# Substitutions in a minibinder against a Puccinia triticina uS10 protein

The target is the small ribosomal subunit protein uS10 domain-containing protein of Puccinia triticina.

Target sequence: MSYVAKGGEKDYEAGGLPPPKSHRIRITLTSKNVKALEKVCFDLVSRAKDKDLRVKGPVRLPTKRLTITTRKTPCGEGSKTWDRFEMKIHKRLIDLQSPAETVKQITSMSIEPGVEVEVTIAA

Starting minibinder sequence: GSRAEDERTLRKFETVARGNPRMRRIARRARRRVERLWREGGPLAQTKIERALFRAFLEMYRVQEEENQ

Co-folded model of the target and the binder:
């Protein structure tokens, strides 16, 4: 009795497959450019809905705001005026119920530069 | 991330840095790196540019933190 090691059970999927198991998928998106971030979020949600997936989000996470403020004159001479450069770091979450293969299809298109995408699979 | 947005960011670095030698060095280094990446091109160039600009900002922010508090 070789019982055809468990590898043989994997072959059974070709002949009478159960539907793929859905996973809880979390997509985390981060960018300095809010317009690009919103576009990517919109595209991802639209694709997920086109595939009839359960979708939550995008959820807005707290934005980090970092500011550099300096005097315009290096020696302190003249009017007390300032230069300011602020960088905002935006973050969004999208949650899906999806098979892993479907997530790859949704995220396979080009992502706008400057948008970082992280996919996390929960049980 | 367009070249025009990257140029604007570099100019903002240079503006806020003009009275601070440490920040000026950071801004100069960032411009040289971004200009090199523009010349090289390639599929990862924009990603590397975004990272370089982000790092330069954080370095300048840290200089400000050290000098003010």
């Amino acid at each position: 009795m070789s019982y055809v090691a468990k590898g043989g059970e994997k072959d059974y999927e070709a002949g009478g497959l159960p539907p793929p198991k859905s996973h809880r998928i979390r997509i985390t998106l981060t960018s300095k450019n809010v317009k690009a971030l919103e576009k990517v979020c919109f595209d991802l949600v639209s694709r997920a809905k086109d595939k009839d997936l359960r979708v939550k989000g995008p959820v807005r996470l707290p934005t980090k705001r970092l500011t550099i403020t300096t005097r315009k004159t290096p020696c302190g001479e003249g009017s007390k005026t300032w230069d300011r450069f602020e960088m905002k770091i935006h973050k969004r979450l999208i949650d899906l119920q999806s098979p892993a293969e479907t997530v790859k299809q949704i995220t396979s298109m080009s992502i706008e530069p400057g948008v970082e995408v992280e996919v996390t699979i929960a049980a | 991330g367009s070249r025009a947005e990257d140029e604007r960011t570099l100019r903002k670095f240079e503006t806020v840095a003009r009275g601070n030698p440490r920040m000026r060095r950071i801004a100069r280094r960032a411009r040289r790196r971004v200009e090199r990446l523009w010349r090289e091109g390639g599929p990862l160039a924009q990603t590397k540019i975004e990272r370089a600009l982000f790092r330069a900002f954080l370095e300048m922010y840290r200089v400000q933190e050290e000098e003010n508090q």

All structures and binding effects described here are computed, and only experiments could confirm them.

Step 1. F13M, in the binder's first helix, is expected to enhance affinity. The original phenylalanine rests against F85 on a target strand, and methionine keeps that contact, while binder M23 loses touch with target T70. A flexible nonpolar chain may fit beside F85 more easily than a rigid ring, although the contacts alone do not explain the gain. The F13M design becomes the baseline.

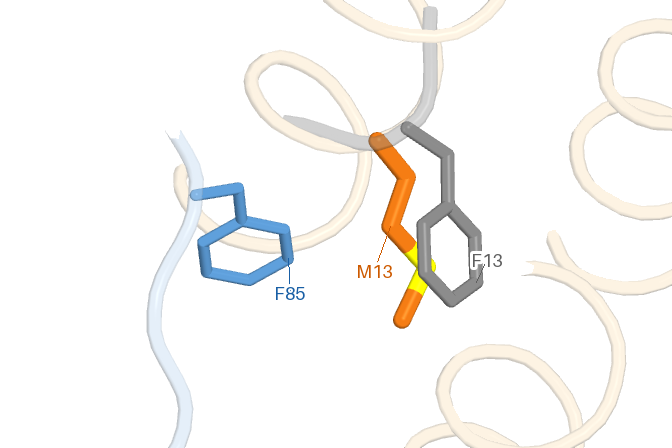
F13M beside target F85, with the old side chain in gray, the new one in orange and target residues in blue. These views use one predicted model apiece and draw its polar contacts as dashes; the description keeps to bonds found in a majority of the models.

Step 2. With F57Q, in the third helix, predicted affinity decreases sharply. Binder F57 lies across a hydrophobic patch formed by target L66, I68, F85 and M87, and with glutamine there the complex cannot be reliably modelled. A smaller, polar side chain probably covers this greasy surface poorly. The baseline keeps F57.

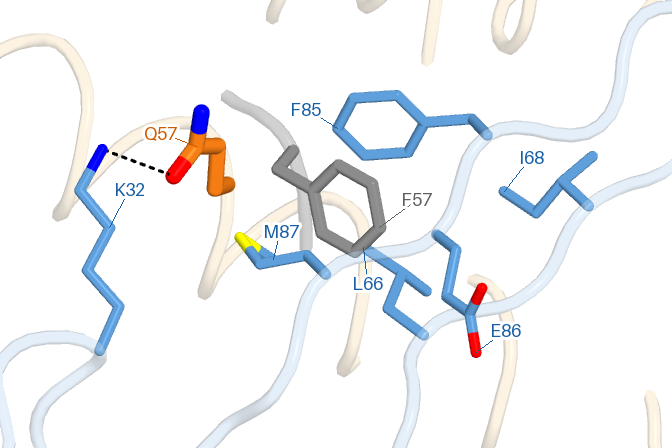
F57Q with target L66, I68, F85, M87 and nearby residues.

Step 3. M13Y+F57I has a strongly negative predicted effect. The pair puts a ring back at the binder position facing target F85 and removes the ring that covers L66, I68, F85 and M87. No dependable binding mode emerges, and this step cannot divide the loss between the substitutions. Neither is kept.

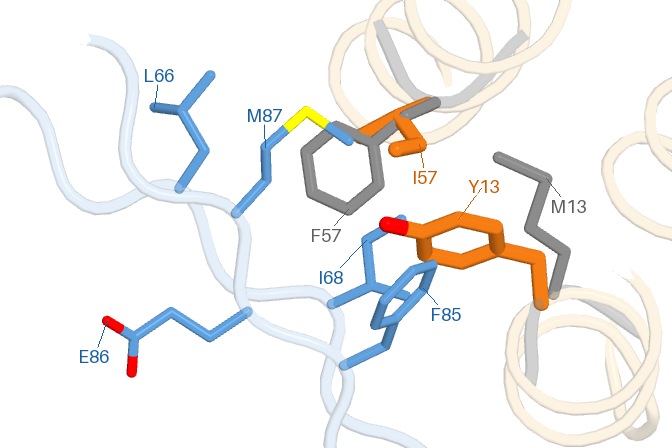
M13Y+F57I laid onto the baseline pose, near target L66, I68, F85 and M87.

Step 4. M60Y+Q64V, both in the third helix, is expected to reduce affinity greatly. In the baseline, binder M60 touches target I68, and binder Q64 hydrogen bonds to the backbone of target T67 and T69. Tyrosine may crowd I68, and valine has no polar group to offer the strand. With the variant's placement uncertain, either could be responsible, and both are dropped.

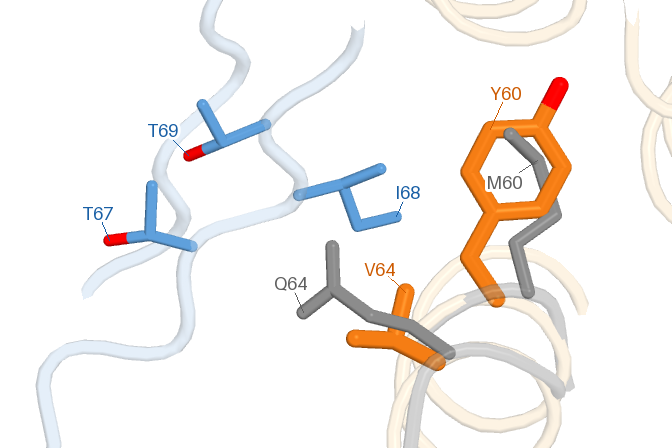
M60Y+Q64V overlaid on the baseline pose, with target T67, I68 and T69.

Step 5. Q64H leaves predicted affinity about the same. Histidine gives up glutamine's hydrogen bonds to the backbone of target T67 and T69 and instead lies against I68 and T69, while binder M23 loses its contact with I68. Packing by the polar ring may make up for the missing bonds. The baseline retains Q64.

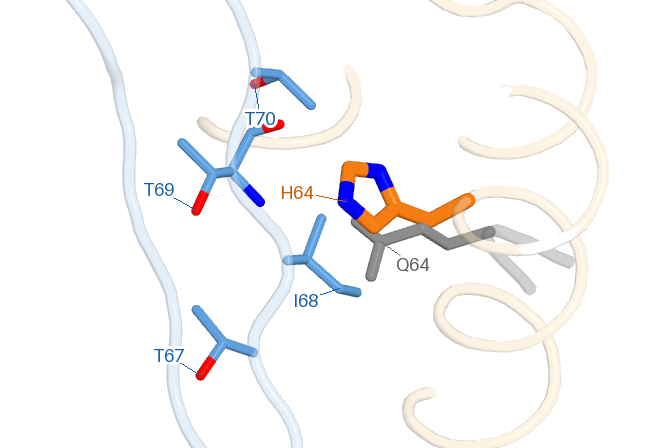
Q64H beside target T67, I68, T69 and T70.

Step 6. F57I alone is expected to hurt binding severely. Isoleucine is hydrophobic, yet replacing the ring that spans target L66, I68, F85 and M87 leaves no convincing complex. Its short, branched shape probably cannot cover the same area. This substitution would suffice to account for the loss in step 3, so the effect of M13Y remains unknown. F57 stays.

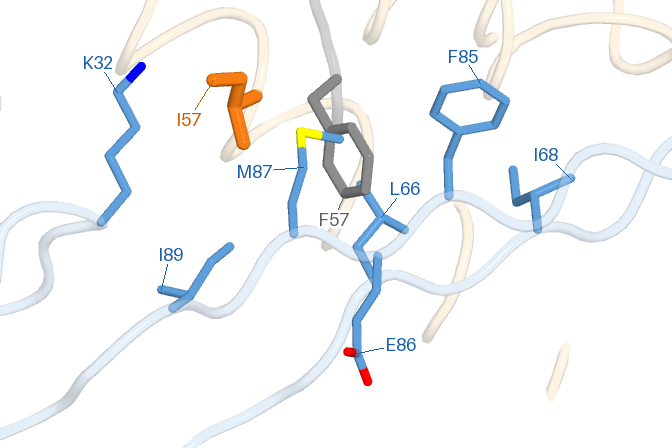
F57I with surrounding target residues, including L66, I68, F85, M87 and I89.

Step 7. For R55E+M60E, in the third helix, the predicted effect is strongly negative. In the baseline, binder R55 only grazes target E116, and binder M60 contacts target I68. The pair would bring one carboxylate near another and place a second against a hydrocarbon side chain. Both are plausible penalties, but the binder has no trustworthy placement from which to judge them. The baseline is unchanged.

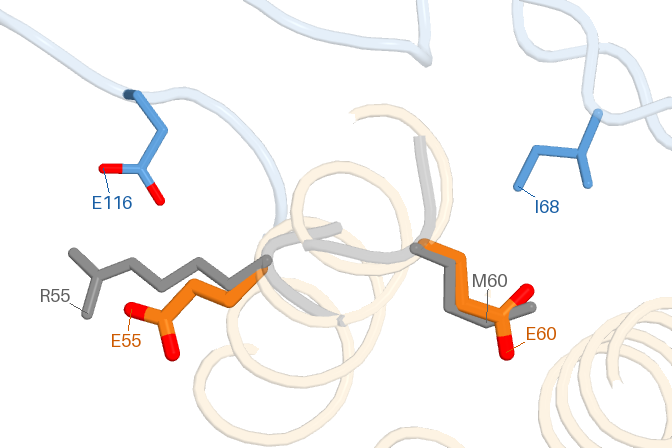
R55E+M60E laid onto the baseline pose, with target I68 and E116.

Step 8. E50N, also in the third helix, brings a large decrease in predicted affinity. Binder E50 forms a salt bridge with target K32 and lies against the loop residues P113 and G114. Asparagine is shorter and neutral, so lost reach, lost charge or its weaker preference for a helix could each contribute. The modelled complex is too uncertain to tell these apart, and E50 is retained.

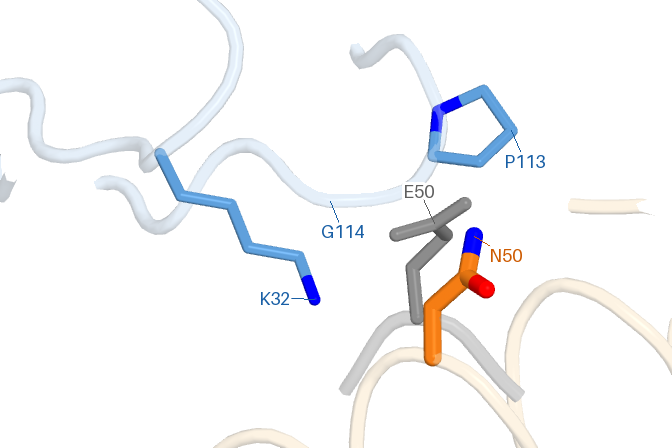
E50N near target K32, P113 and G114.

Step 9. Predicted affinity falls steeply with M13R+A52V. Binder M13 contacts target F85, whereas binder A52, in the third helix, makes no consistent contact with the target. Arginine could bring an unwelcome charge to the nonpolar contact, and valine could disturb the binder's own helix packing. The variant yields no reliable binding geometry, neither substitution is isolated, and both are discarded.

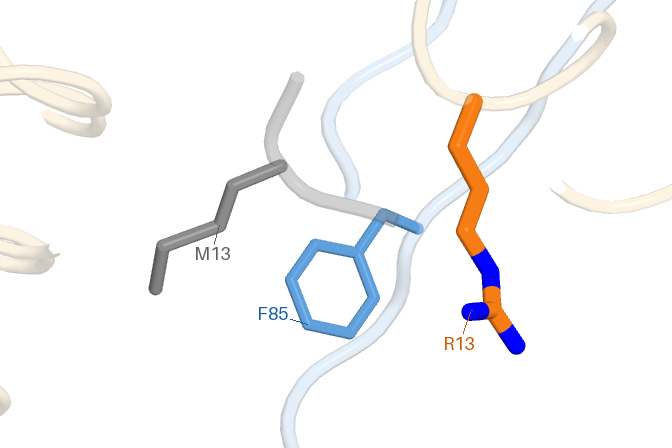
M13R overlaid on the baseline pose beside target F85.

Step 10. K12M+Y61A is expected to reduce affinity substantially. Binder K12, in the first helix, leans on target F85, and binder Y61, in the third, lies along target L66, T67 and I68. The variant cannot be placed with any assurance. Trimming tyrosine to a methyl group would uncover much of that strand, making it the likelier cause, but a contribution from K12M cannot be excluded. Neither is carried forward.

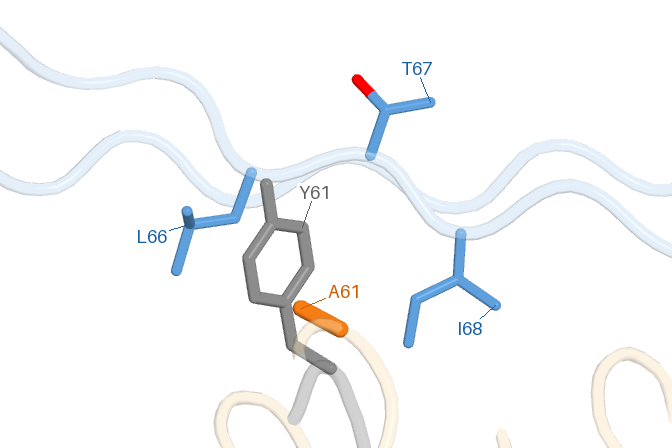
Y61A beside target L66, T67 and I68.

Step 11. The predicted effect of V16Q, in the first helix, is large and negative. Binder V16 nestles among target I68, D83, R84 and F85, and its backbone hydrogen bonds to T70. With glutamine, no credible bound arrangement is found. A longer, polar side chain probably fits badly in this close, partly hydrophobic site. The baseline keeps valine.

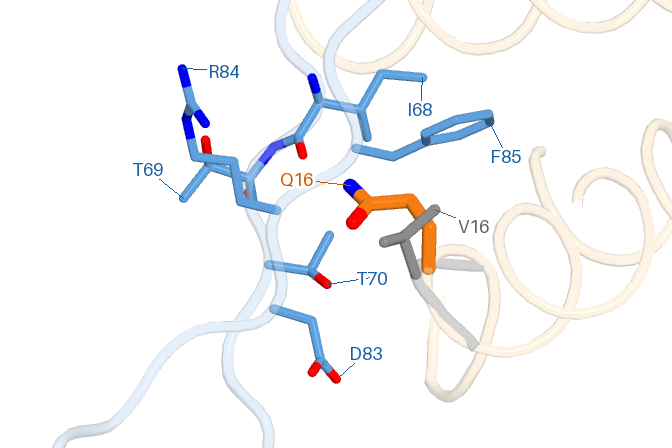
V16Q laid onto the baseline pose, among target I68, T70, D83, R84 and F85.

Step 12. F57L is expected to hurt affinity badly. Leucine preserves hydrophobicity and suits a helix, yet the binder again has no well-defined position on the target. Together with the glutamine and isoleucine variants, this suggests that the patch of target L66, I68, F85 and M87 calls for the breadth and flat face of an aromatic ring. F57 remains.

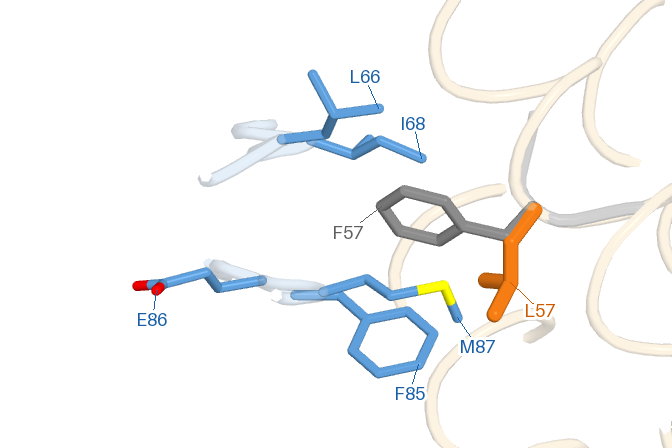
F57L overlaid on the baseline pose, with target L66, I68, F85 and M87.

Step 13. With Y61I+Q64V, predicted affinity decreases greatly. The pair removes both the binder ring lying along target L66, T67 and I68 and the amide that bonds to the backbone of T67 and T69. The shorter, beta-branched replacements may fail to reach the strand or may weaken the helix. No reliable complex is obtained, the individual effects are unresolved, and the baseline stands.

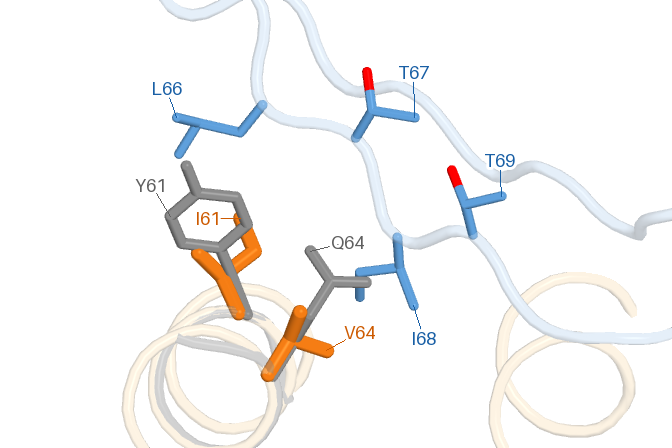
Y61I+Q64V laid onto the baseline pose, along target L66, T67, I68 and T69.

Step 14. V16F is expected to reduce affinity by a wide margin. Phenylalanine is nonpolar like valine but much bulkier, and the modelling no longer settles on a convincing complex. Since glutamine also fares poorly, the space among target I68, D83, R84 and F85 appears to be limited. A larger residue might push the binder's backbone away from target T70. V16 is kept.

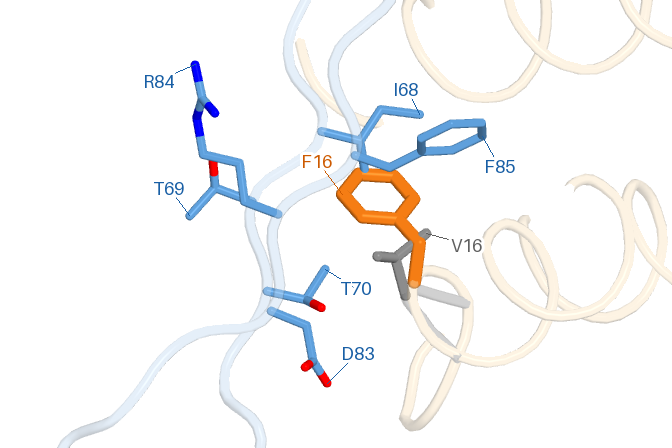
V16F overlaid on the baseline pose, among target I68, T70, D83, R84 and F85.

Step 15. T15R+Q46R produces a large increase in predicted affinity. In the first helix, binder T15 simply touches target D83; arginine keeps that contact and adds a salt bridge to D83 and a hydrogen bond to the backbone of R84. In the third helix, R46 rests against target P113, which Q46 only brushed. The new polar contacts are an attractive explanation, but the gain belongs to the pair. Binder E50 meanwhile loses its salt bridge to target K32, suggesting that this bridge is dispensable here and may not explain step 8. Both substitutions enter the baseline.

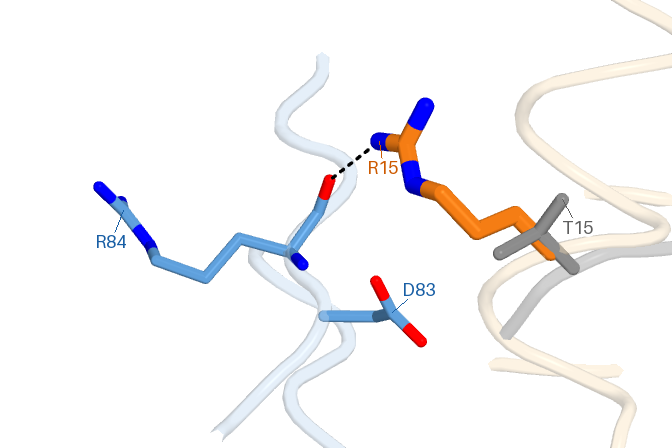
T15R with target D83 and R84.

Step 16. G19N, in the loop after the first helix, is expected to help binding. The binder's glycine has no steady partner on the target, whereas asparagine hydrogen bonds to the backbone of target R71 and K72 and touches P74. Neighbouring binder R18 also gains a hydrogen bond to the K72 backbone. A short amide seems well suited to the exposed peptide groups where this target strand turns into a loop. N19 joins the baseline.

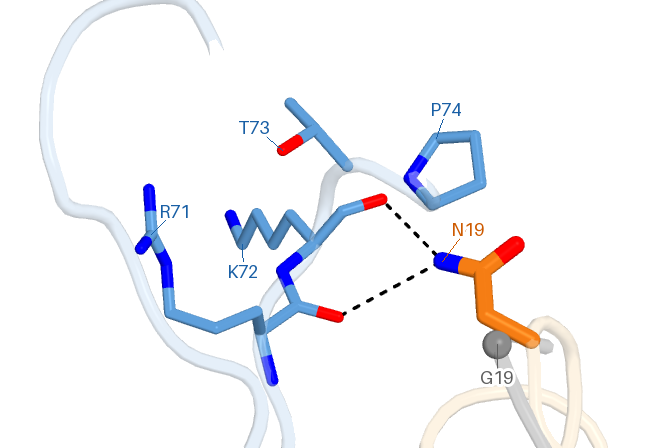
G19N beside target R71, K72, T73 and P74.

Step 17. Q64L has a large negative predicted effect. Leucine keeps the contact with target I68 but cannot form glutamine's hydrogen bonds to the backbone of T67 and T69. Elsewhere, binder R15 loses its bond to the target's R84 backbone, and binder N19 its bond to the K72 backbone. Histidine was tolerated on an earlier baseline without glutamine's bonds, so their loss is probably not the whole cause; this strand may prefer a polar neighbour. Q64 is retained.

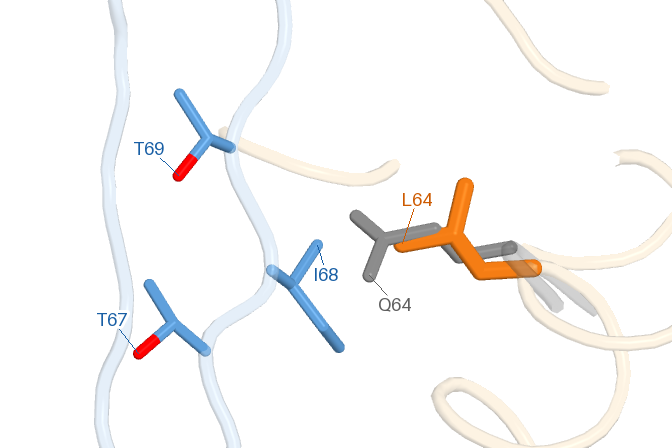
Q64L with target T67, I68 and T69.

Step 18. V16Q, now made on the baseline carrying R15, N19 and R46, is again expected to reduce affinity sharply. Glutamine touches target I68, D83 and F85 and hydrogen bonds to T70 and the D83 backbone, but it lacks valine's contact with R84, and the binder shifts. Binder T9 leaves target F85, while binder R15 and N19 lose their bonds to the backbone of R84 and K72, respectively. The longer side chain seems to gain its own hydrogen bonds at the cost of the surrounding fit. V16 stays.

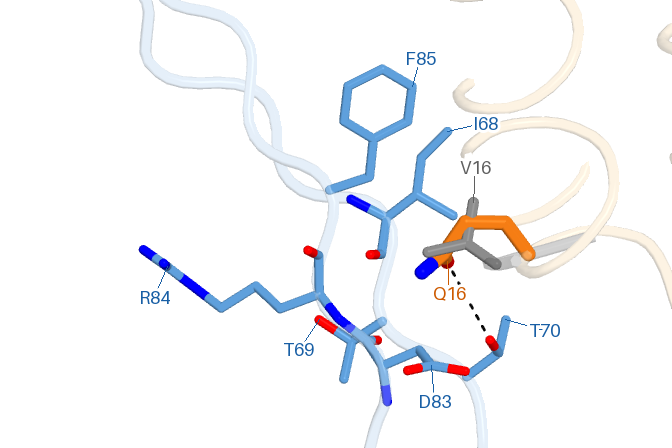
V16Q among target I68, T70, D83, R84 and F85.

The best design overall carries F13M+T15R+G19N+Q46R. Its predicted affinity is far higher than that of the starting design, and its interface is modelled with confidence.

Final sequence: GSRAEDERTLRKMERVARNNPRMRRIARRARRRVERLWREGGPLARTKIERALFRAFLEMYRVQEEENQ

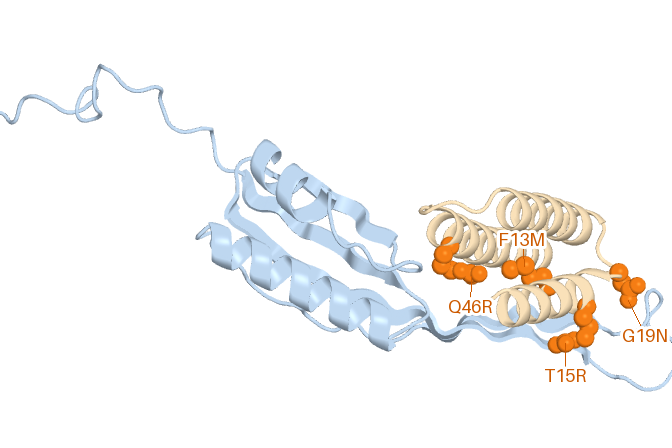
The final complex, with the target in pale blue, the binder in pale orange and side chains that differ from the start as orange spheres.

The predictions favor a binder that closely covers the target's hydrophobic strand surface at L66, I68, F85 and M87. Phenylalanine at binder position 57 and a compact valine at 16 appear central, and methionine is preferred to phenylalanine at 13. Binder F54, M60 and Y61 extend this cover, although F54 was never varied and the other two were changed only in pairs.

Around this core, the predictions favor polar side chains that reach the target's backbone and acidic groups: asparagine at binder position 19 for R71 and K72, glutamine or histidine at 64 beside the T67 to T69 strand, and, as a pair, arginines at 15 and 46 facing D83 and P113. Glutamate is preferred to asparagine at 50, beside P113 and G114. Binder R18 forms a salt bridge with target D83, and binder R51 and R55 with E116, though their separate contributions are untested.

The changes to avoid, on these predictions, are smaller nonaromatic residues at binder position 57, larger residues at 16, leucine at 64 and asparagine at 50. Acidic residues facing target I68 and E116 are disfavored when introduced together, as are both pairs that remove the ring of binder Y61.